A valine on a β-strand of the antibiotic biosynthesis monooxygenase from Rhodobacterales lay where all three CDRs of a designed nanobody met. Around it, the target offered a mixed surface of prolines, phenylalanines and alanines, interspersed with aspartates and lysines. The structures and effects described here were all computed, and none was checked at the bench.

Target sequence: MTAPVVRKWNATVARADLDDWVATYRGKMLDHVRKVDGFREVVFLAERDTDPCRVTALTTWDDMDAVIRFAGDTPAKAVIPDFMKPFFVAADPEASFHDVLLQEKMQ

Starting nanobody, numbered sequentially rather than by an antibody scheme: EVQLVESGGGVVQPGGSLRLSCAASGFTFSYDANYWYRQAAGIERELIAYISHRGSIYYVDSVKGRFTISRDNSENTMYLQMNSLRAEDTGLYYCARFVIDPDPETGDVIFELHWGQGTLVTVSS

Structure prediction before any mutation:
């Protein structure tokens, strides 16, 4: 049993662009990410009621080796393909890594 | 080297208008967002408007309907049209540009926020 790791990355997106940002990720990036061995899940978060909107991308991986397969040898550096760059009005150059201490889903 | 130069500030009576310009010089950018900030005496610099690379626009509530941000990419210049000026609009106005481009030497992504020097707007009787 391996303890998963969450990669957390923050950026800022115009509120008017949120839907297109998500659609572009789903249409152009998700298949690539999904194929990385050890990928578990992705969650995009947007802070409510703000503009420009602070957003967070959380990706969950089996371990740091899986993160390195996705993000390369410097896994904290942001992974922003050219087709995604137009969405960001600000972006963090580095992500952070987190252990999952509790995850509980209710039906 | 990126340089941002604001112009168009001055002294104006309440109800008057000014048009600020922010000219950028240096190498061509691939992706950027453009901002106007202002700073009144004794107060933190505050964001008042932005225009994203995609053309999405935001205004803080205190300037909505009175200020208009625009840009001319062919001249690499951003503008702020300020109408119906009030005494509380007095302050130093800064443009800023957030850039996401590859480093030409390494290929790494560059995240940079560039600031202009500011242009002073005084609204007084």
């Amino acid at each position: 049993m391996t303890a998963p790791v969450v990669r957390k990355w923050n950026a800022t997106v115009a509120r008017a662009d949120l839907d297109d940002w998500v659609a572009t990720y789903r249409g152009k990036m998700l298949d690539h990410v999904r194929k990385v061995d050890g990928f578990r899940e992705v969650v995009f978060l947007a802070e409510r009621d703000t503009d420009p909107c602070r957003v967070t991308a959380l990706t969950t991986w089996d371990d740091m080796d899986a993160v390195i397969r996705f993000a390369g040898d410097t896994p904290a550096k942001a992974v922003i393909p050219d087709f995604m760059k137009p969405f960001f009005v600000a972006a963090d150059p580095e992500a952070s890594f987190h252990d999952v201490l509790l995850q509980e889903k209710m039906q | 080297e990126v340089q941002l130069v604001e112009s168009g500030g001055g002294v104006v009576q309440p109800g008057g208008s000014l048009r600020l310009s922010c000219a950028a010089s240096g190498f061509t950018f691939s992706y950027d967002a453009n901002y106007w900030y202002r700073q009144a005496a004794g107060i933190e610099r505050e964001l008042i408007a932005y225009i994203s690379h995609r053309g999405s626009i935001y205004y803080v509530d205190s300037v909505k309907g009175r200020f208009t941000i625009s840009r001319d990419n062919s001249e690499n210049t951003m503008y702020l049209q300020m109408n119906s000026l009030r005494a509380e609009d007095t302050g130093l106005y800064y443009c800023a540009r957030f850039v996401i481009d590859p480093d030409p030497e390494t290929g790494d992504v560059i995240f940079e926020l560039h600031w202009g020097q500011g242009t002073l707007v005084t609204v007084s009787s």

That valine was Val89. In the starting model, binder Ala33, Tyr35, Tyr50 and Phe98 gathered around it, and Tyr35 hydrogen-bonded to its backbone. From CDR2, Arg54 formed salt bridges with target Asp17 and Asp20, while CDR3 reached target Lys77, Ile80, Lys85 and Pro93. Each step was built on, and compared with, the best design so far, called the baseline.

The first step, p.Ser52Asn in CDR2, made predicted binding far weaker. The serine had only grazed target Asp17 and Val89, yet with asparagine the nanobody could no longer be placed reliably on the target. Such light contact may mean that serine fitted a narrow gap with no room for a longer amide.

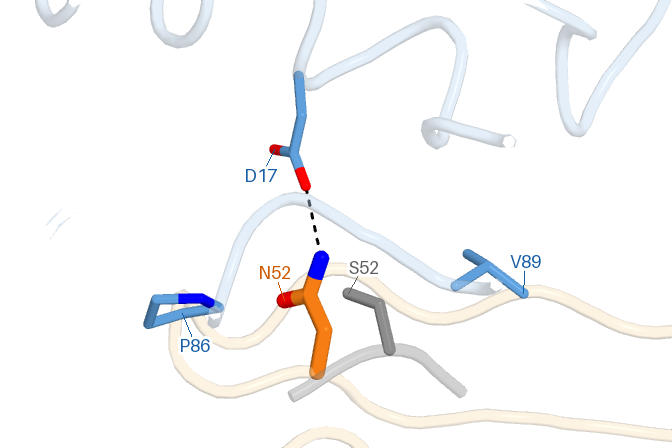
The p.Ser52Asn swap, with the old side chain in gray, the new one in orange and target Asp17, Pro86 and Val89 in blue. In every panel, a dashed line is a polar contact in that particular model; the text counts only contacts that most of the models share.

With p.Tyr35Arg in CDR1, the design was much less likely to bind, by the model. Tyr35 had both rested against target Val89 and hydrogen-bonded to its backbone, and the variant had no dependable binding mode. Arginine can donate hydrogen bonds too, but a flexible, charged chain was probably a poor substitute for a ring beside a valine.

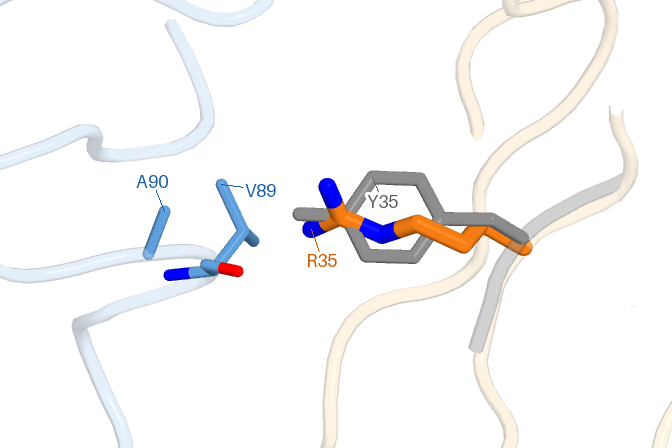
The p.Tyr35Arg variant overlaid on the baseline pose, with target Val89 and Ala90.

The swap p.Tyr31Trp, also in CDR1, was predicted to be tolerated, with no clear gain. Either ring lay against target Asp82, Lys85 and Pro86 on a helical stretch, so the larger indole found no new partner. Binder Asp108 picked up packing against target Lys77, but the starting design remained the baseline.

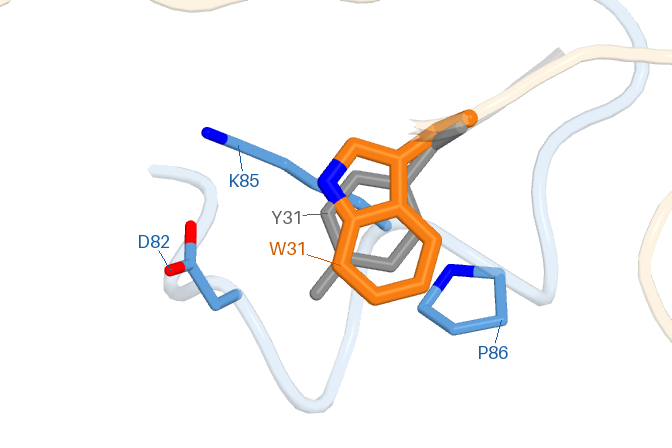
The p.Tyr31Trp swap beside target Asp82, Lys85 and Pro86.

In CDR3, p.Ile100Tyr/p.Val109Asp left predicted binding about the same. Tyr100 kept the isoleucine's contacts with target Lys85 and Phe88 and added a hydrogen bond to the Lys85 backbone. Asp109 formed a salt bridge with that lysine, which the valine had scarcely reached. Against these additions, binder Phe98 lost its contact with target Val89. Gains and losses may have cancelled, and the pair was not kept.

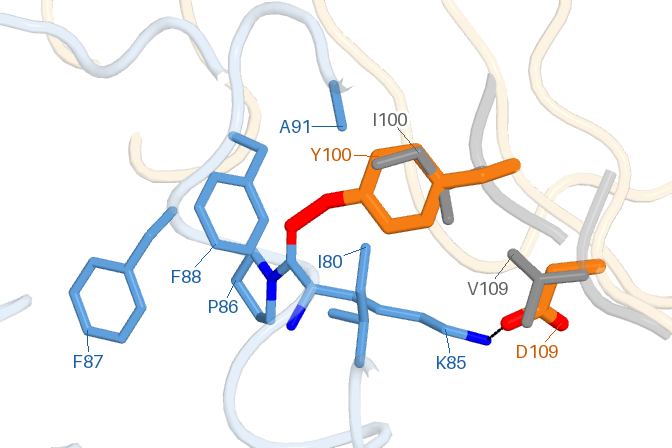
The p.Ile100Tyr/p.Val109Asp pair among target residues including Ile80, Lys85 and Phe88.

Next came p.Pro102Asp in CDR3, and the modelled interaction got much stronger. Proline had only brushed target Lys85, whereas aspartate formed a salt bridge with it. Further along the loop, Asp108 and Val109 gained packing against target Lys77 and Ile80, respectively. The new carboxylate sat near the like charge of target Asp82, but the ion pair, perhaps helped by a backbone freed from proline, apparently outweighed any repulsion. This became the baseline.

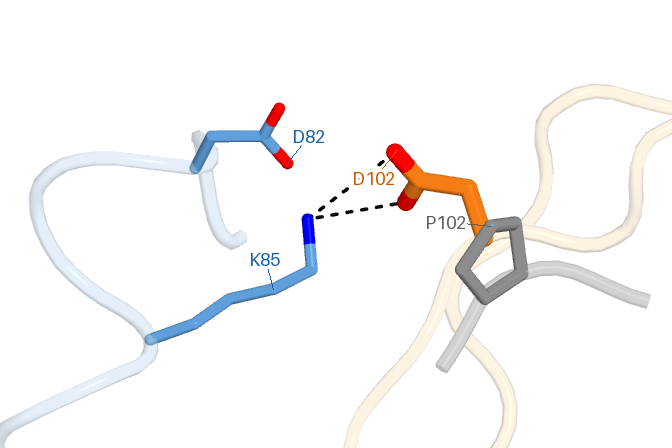
The p.Pro102Asp swap with target Asp82 and Lys85.

The CDR3 variant p.Phe111Val was expected to be a stronger binder, and it was carried forward. Phenylalanine had spread across target Ala78, Ile80, Ala91, Asp92 and Pro93, of which valine kept only Pro93. Its neighbours took up some of that surface, with Ile100 now meeting target Ile80 and Val109 meeting target Ala78. Packing was lost between binder Ile100 and target Phe88, and between binder Arg54 and target Asp17. Removing the ring plausibly let the loop settle better, so a well-connected side chain need not be the most useful one.

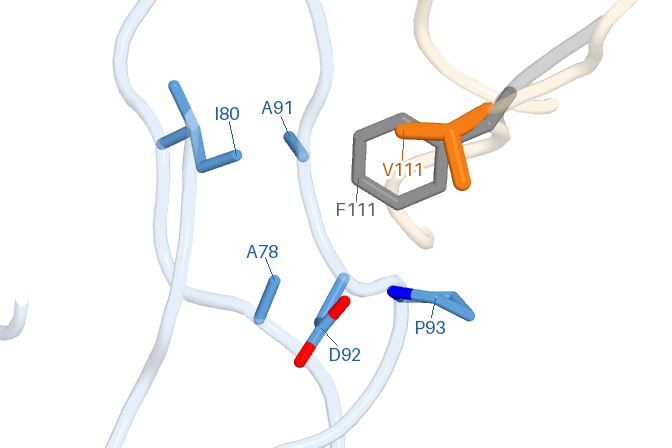
The p.Phe111Val swap with target Ala78, Ile80, Ala91, Asp92 and Pro93.

Combining swaps in CDR1 and CDR3, p.Tyr35Leu/p.Ile100Gly was predicted to be severely damaging. No trustworthy complex emerged. Leucine has no hydroxyl to offer the backbone of target Val89, and glycine has no side chain to cover target Ile80 and Lys85. Either loss could have been responsible, since the two were not tried apart.

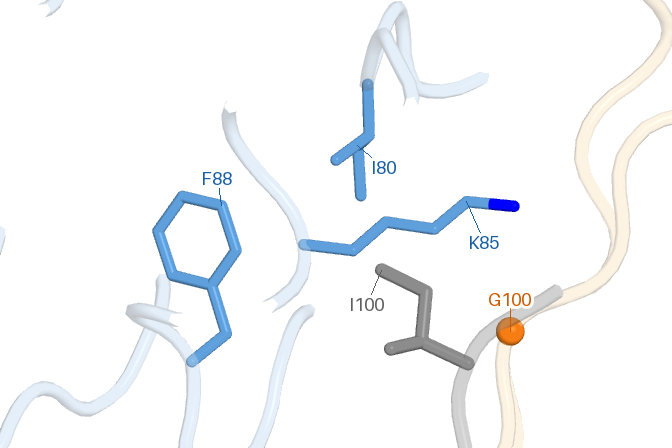
The p.Ile100Gly swap with target Ile80, Lys85 and Phe88.

Back in CDR2, p.Ser52Arg made the modelled interaction far weaker. Where serine had sat lightly by target Asp17 and Val89, arginine left the binding mode unresolved. A nearby aspartate might seem a natural partner for it, but the similar result with neutral asparagine suggested that space mattered more than charge here.

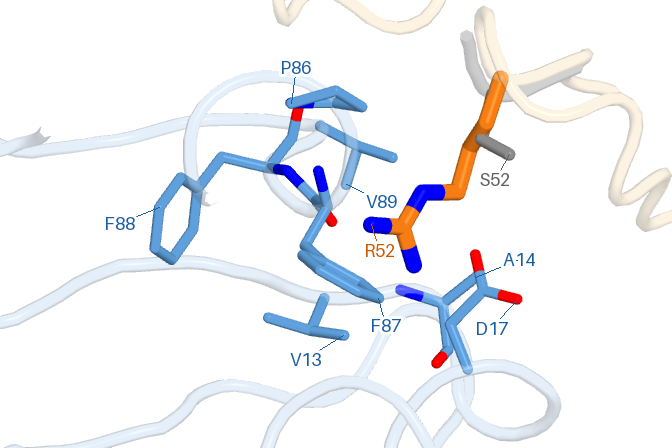
The p.Ser52Arg variant overlaid on the baseline pose, with target residues including Ala14, Asp17 and Val89.

After p.Ala33Arg in CDR1, predicted binding was again much weaker. The alanine's methyl group had sat directly against target Val89, and the model found no convincing arrangement for the variant. Most likely a long, charged side chain could neither fit nor stay solvated so near the middle of the interface.

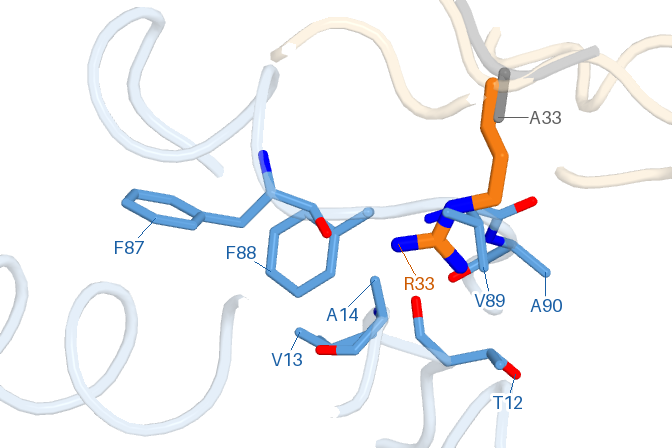
The p.Ala33Arg variant overlaid on the baseline pose, with target residues including Ala14, Phe88 and Val89.

On its own, p.Ile100Tyr in CDR3 made the design far less likely to bind, by the model. As before, tyrosine hydrogen-bonded to the backbone of target Lys85 and lay against Lys85 and Phe88. However, it gave up the isoleucine's contact with target Ile80. Binder Val109 also came away from target Ala78 and Ile80, and binder Phe98 from target Phe88, while binder Tyr58 gained target Pro52. The ring seemed to undo the CDR3 packing acquired since the start, which may explain why it had been tolerated in the earlier loop, alongside Asp109.

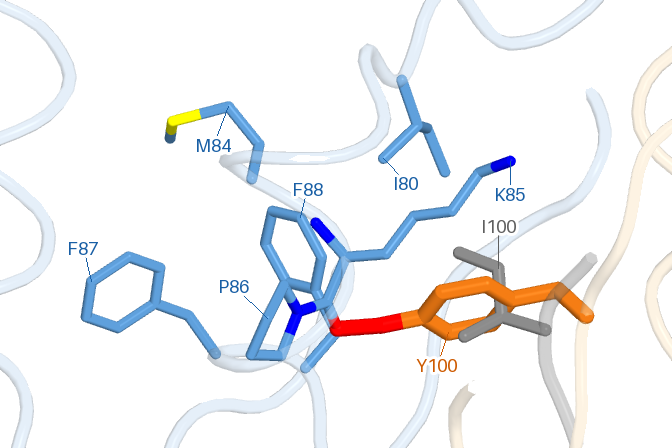
The p.Ile100Tyr swap with target residues including Ile80, Lys85 and Phe88.

The CDR1 swap p.Tyr31Trp then returned on the current baseline, where it was predicted to be advantageous and was kept. Tryptophan touched the same target residues as tyrosine, namely Asp82, Lys85 and Pro86. A broader ring might cover them more fully, but the contacts did not explain why a previously neutral swap now helped.

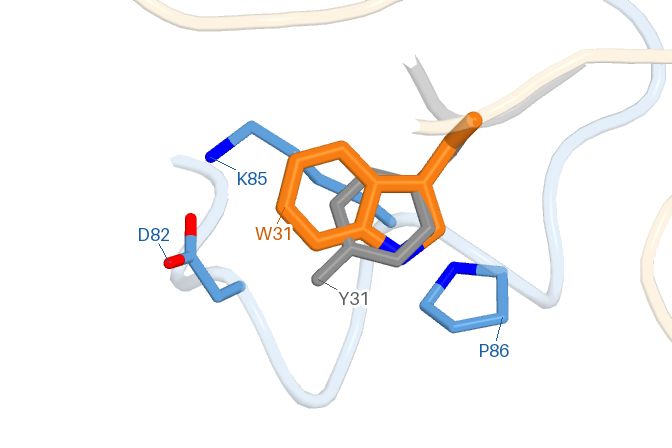
The p.Tyr31Trp swap against target Asp82, Lys85 and Pro86.

With p.Tyr58Gly/p.Asp101Tyr, in CDR2 and CDR3, predicted binding was stronger, and both swaps entered the baseline. Glycine all but gave up the contact that Tyr58 had made with target Asp51, while position 101 only skimmed target Lys85 before and after. Binder Arg54 regained its packing against target Asp17. CDR2 may have seated better, or shedding a negative charge may have suited a site rich in aspartates, but neither swap could be credited alone.

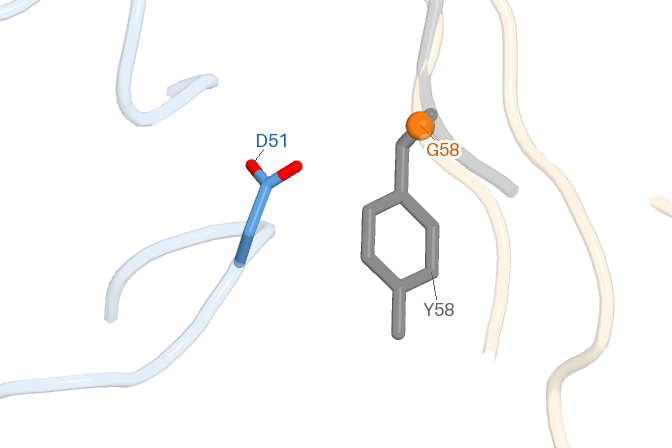
The p.Tyr58Gly swap beside target Asp51.

The step p.Asp108Tyr in CDR3 left the modelled interaction essentially unchanged. Tyrosine still leaned on target Lys77 and added packing and a hydrogen bond with target Thr74. Extra contacts at this edge of the site seemed to be worth little, and Asp108 stayed.

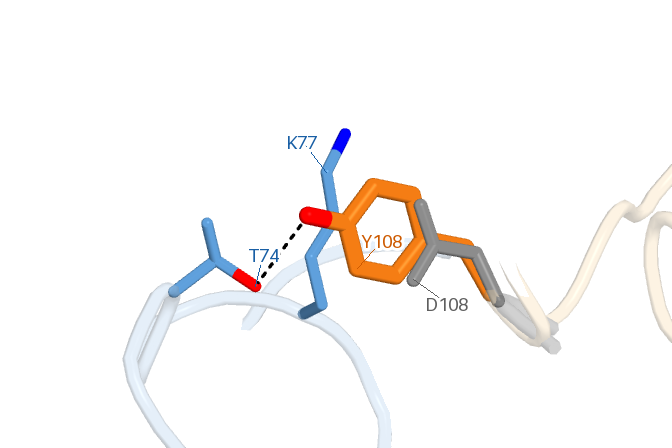
The p.Asp108Tyr swap with target Thr74 and Lys77.

The p.Ile100Arg variant was expected to be a far weaker binder. Isoleucine had bridged target Ile80 and Lys85 from CDR3, and with arginine there was no reliable docking. A positive charge between a hydrophobic side chain and a lysine would probably suit neither neighbour.

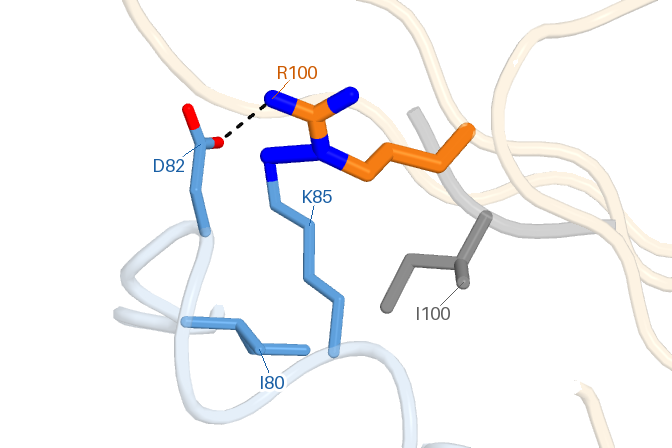
The p.Ile100Arg swap with target Ile80, Asp82 and Lys85.

In CDR1, p.Trp31Phe was predicted to be tolerated, without displacing the baseline. Phenylalanine preserved the contacts with target Asp82, Lys85 and Pro86. That suggested a flat aromatic face did most of the work, with little need for the indole nitrogen.

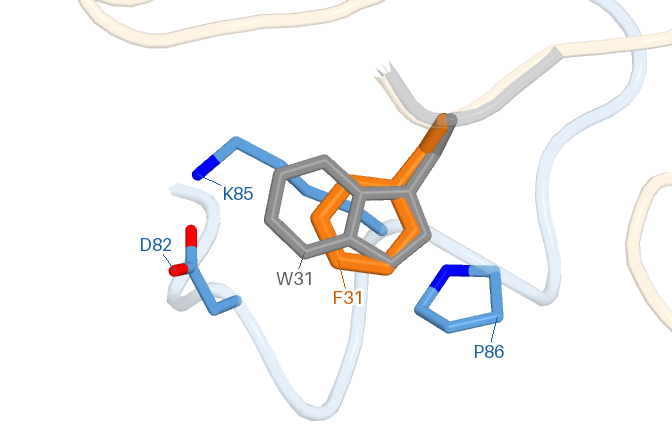
The p.Trp31Phe swap with target Asp82, Lys85 and Pro86.

When p.Tyr50Thr was made in CDR2, the modelled interaction got weaker. Tyrosine had spanned target Ala14, Asp51, Pro52 and Val89 and hydrogen-bonded to Asp51, whereas threonine reached only Pro52. A new hydrogen bond from binder Ser52 to target Asp17 evidently did not make up for the lost reach of the ring and its hydroxyl.

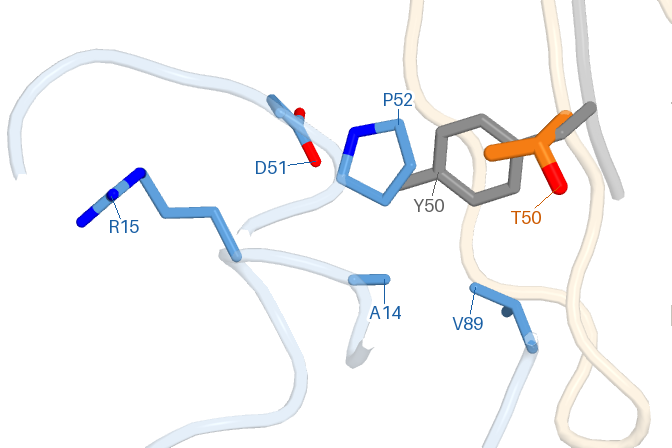
The p.Tyr50Thr swap with target Ala14, Arg15, Asp51, Pro52 and Val89.

The reversion p.Trp31Tyr made little difference to predicted binding, so tryptophan remained. Target Asp82, Lys85 and Pro86 were once more the partners of either ring. Taken with the other swaps at this position, it suggested that tryptophan's advantage depended on the rest of the design.

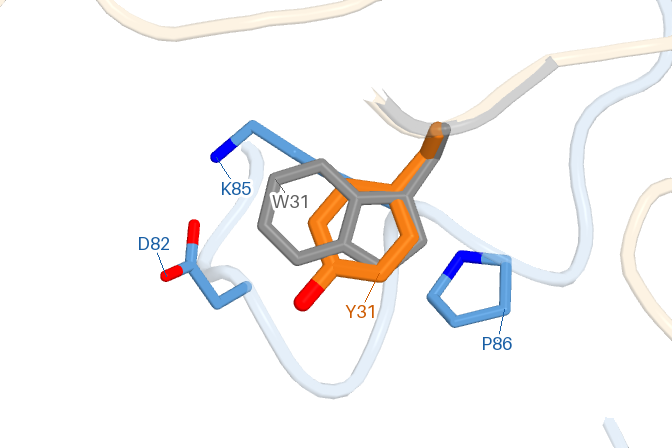
The p.Trp31Tyr swap beside target Asp82, Lys85 and Pro86.

The pair p.Ala33Thr/p.Tyr101His, in CDR1 and CDR3, left the nanobody less likely to bind, by the model. Threonine still touched target Val89, but binder Tyr35 and Tyr50 no longer packed against it, and binder Phe98 lost target Phe88. His101 made no persistent contact, where tyrosine had just reached target Lys85. The branched threonine may have wedged its neighbours off the strand, although a contribution from histidine could not be excluded.

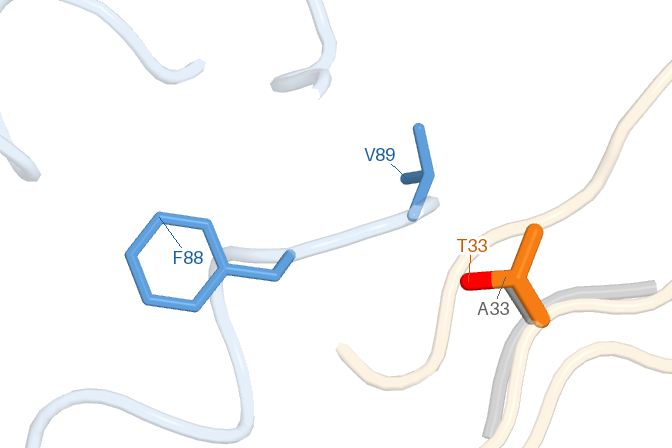
The p.Ala33Thr swap with target Phe88 and Val89.

In the same two loops, p.Ala33Met/p.Ile100Gln was predicted to be highly damaging. The model could not settle on a complex. Methionine added bulk where alanine had fitted against target Val89, and glutamine put a polar amide where isoleucine had met target Ile80 and Lys85. Both were plausible causes, and the step did not separate them.

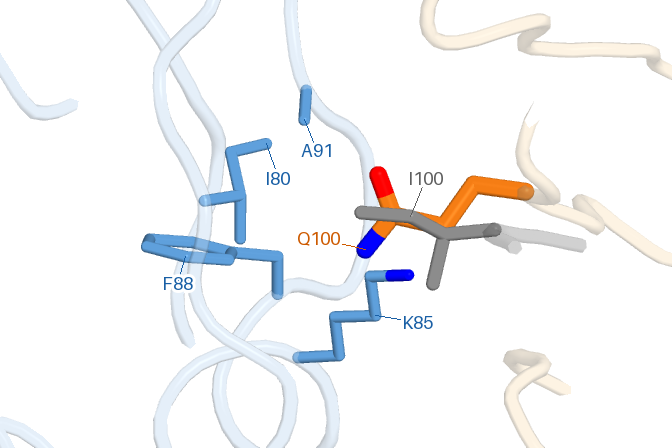
The p.Ile100Gln swap with target Ile80, Lys85, Phe88 and Ala91.

The best design of the series carried p.Tyr31Trp/p.Tyr58Gly/p.Asp101Tyr/p.Pro102Asp/p.Phe111Val. It was expected to be a far stronger binder than the start, and its interface was modelled with confidence.

Final nanobody: EVQLVESGGGVVQPGGSLRLSCAASGFTFSWDANYWYRQAAGIERELIAYISHRGSIGYVDSVKGRFTISRDNSENTMYLQMNSLRAEDTGLYYCARFVIYDDPETGDVIVELHWGQGTLVTVSS

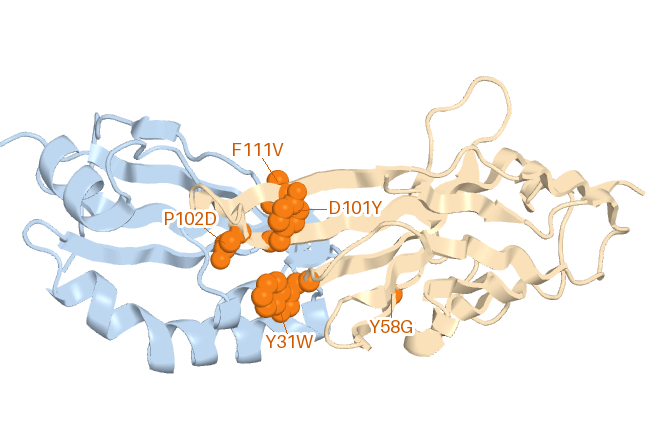
The whole final complex, with the target in pale blue, the binder in pale orange and the side chains that differ from the start as orange spheres.

Overall, the predictions favored a close fit around target Val89, built from a small alanine at binder position 33, a tyrosine at 35 to reach the strand's backbone, and a tyrosine at 50 extending to target Asp51, with a small serine at 52. Binder Phe98 on the strand and Arg54 at target Asp17 and Asp20 also belonged to the interface, though neither was varied. Along the helical stretch, the model preferred an aspartate at binder 102 to pair with target Lys85, and accepted any of the three aromatic rings tried at binder 31, with tryptophan ahead in only one comparison.

In CDR3, the predictions favored compact aliphatic side chains, with Ile100, Val109 and Val111 together covering target Ala78, Ile80 and Pro93. Binder positions 58 and 108 appeared more forgiving. The changes to avoid, by the model, were larger side chains at 33 or 52, loss of the tyrosines at 35 or 50, and replacement of Ile100 once it lay against target Ile80, even when the replacement offered a new hydrogen bond.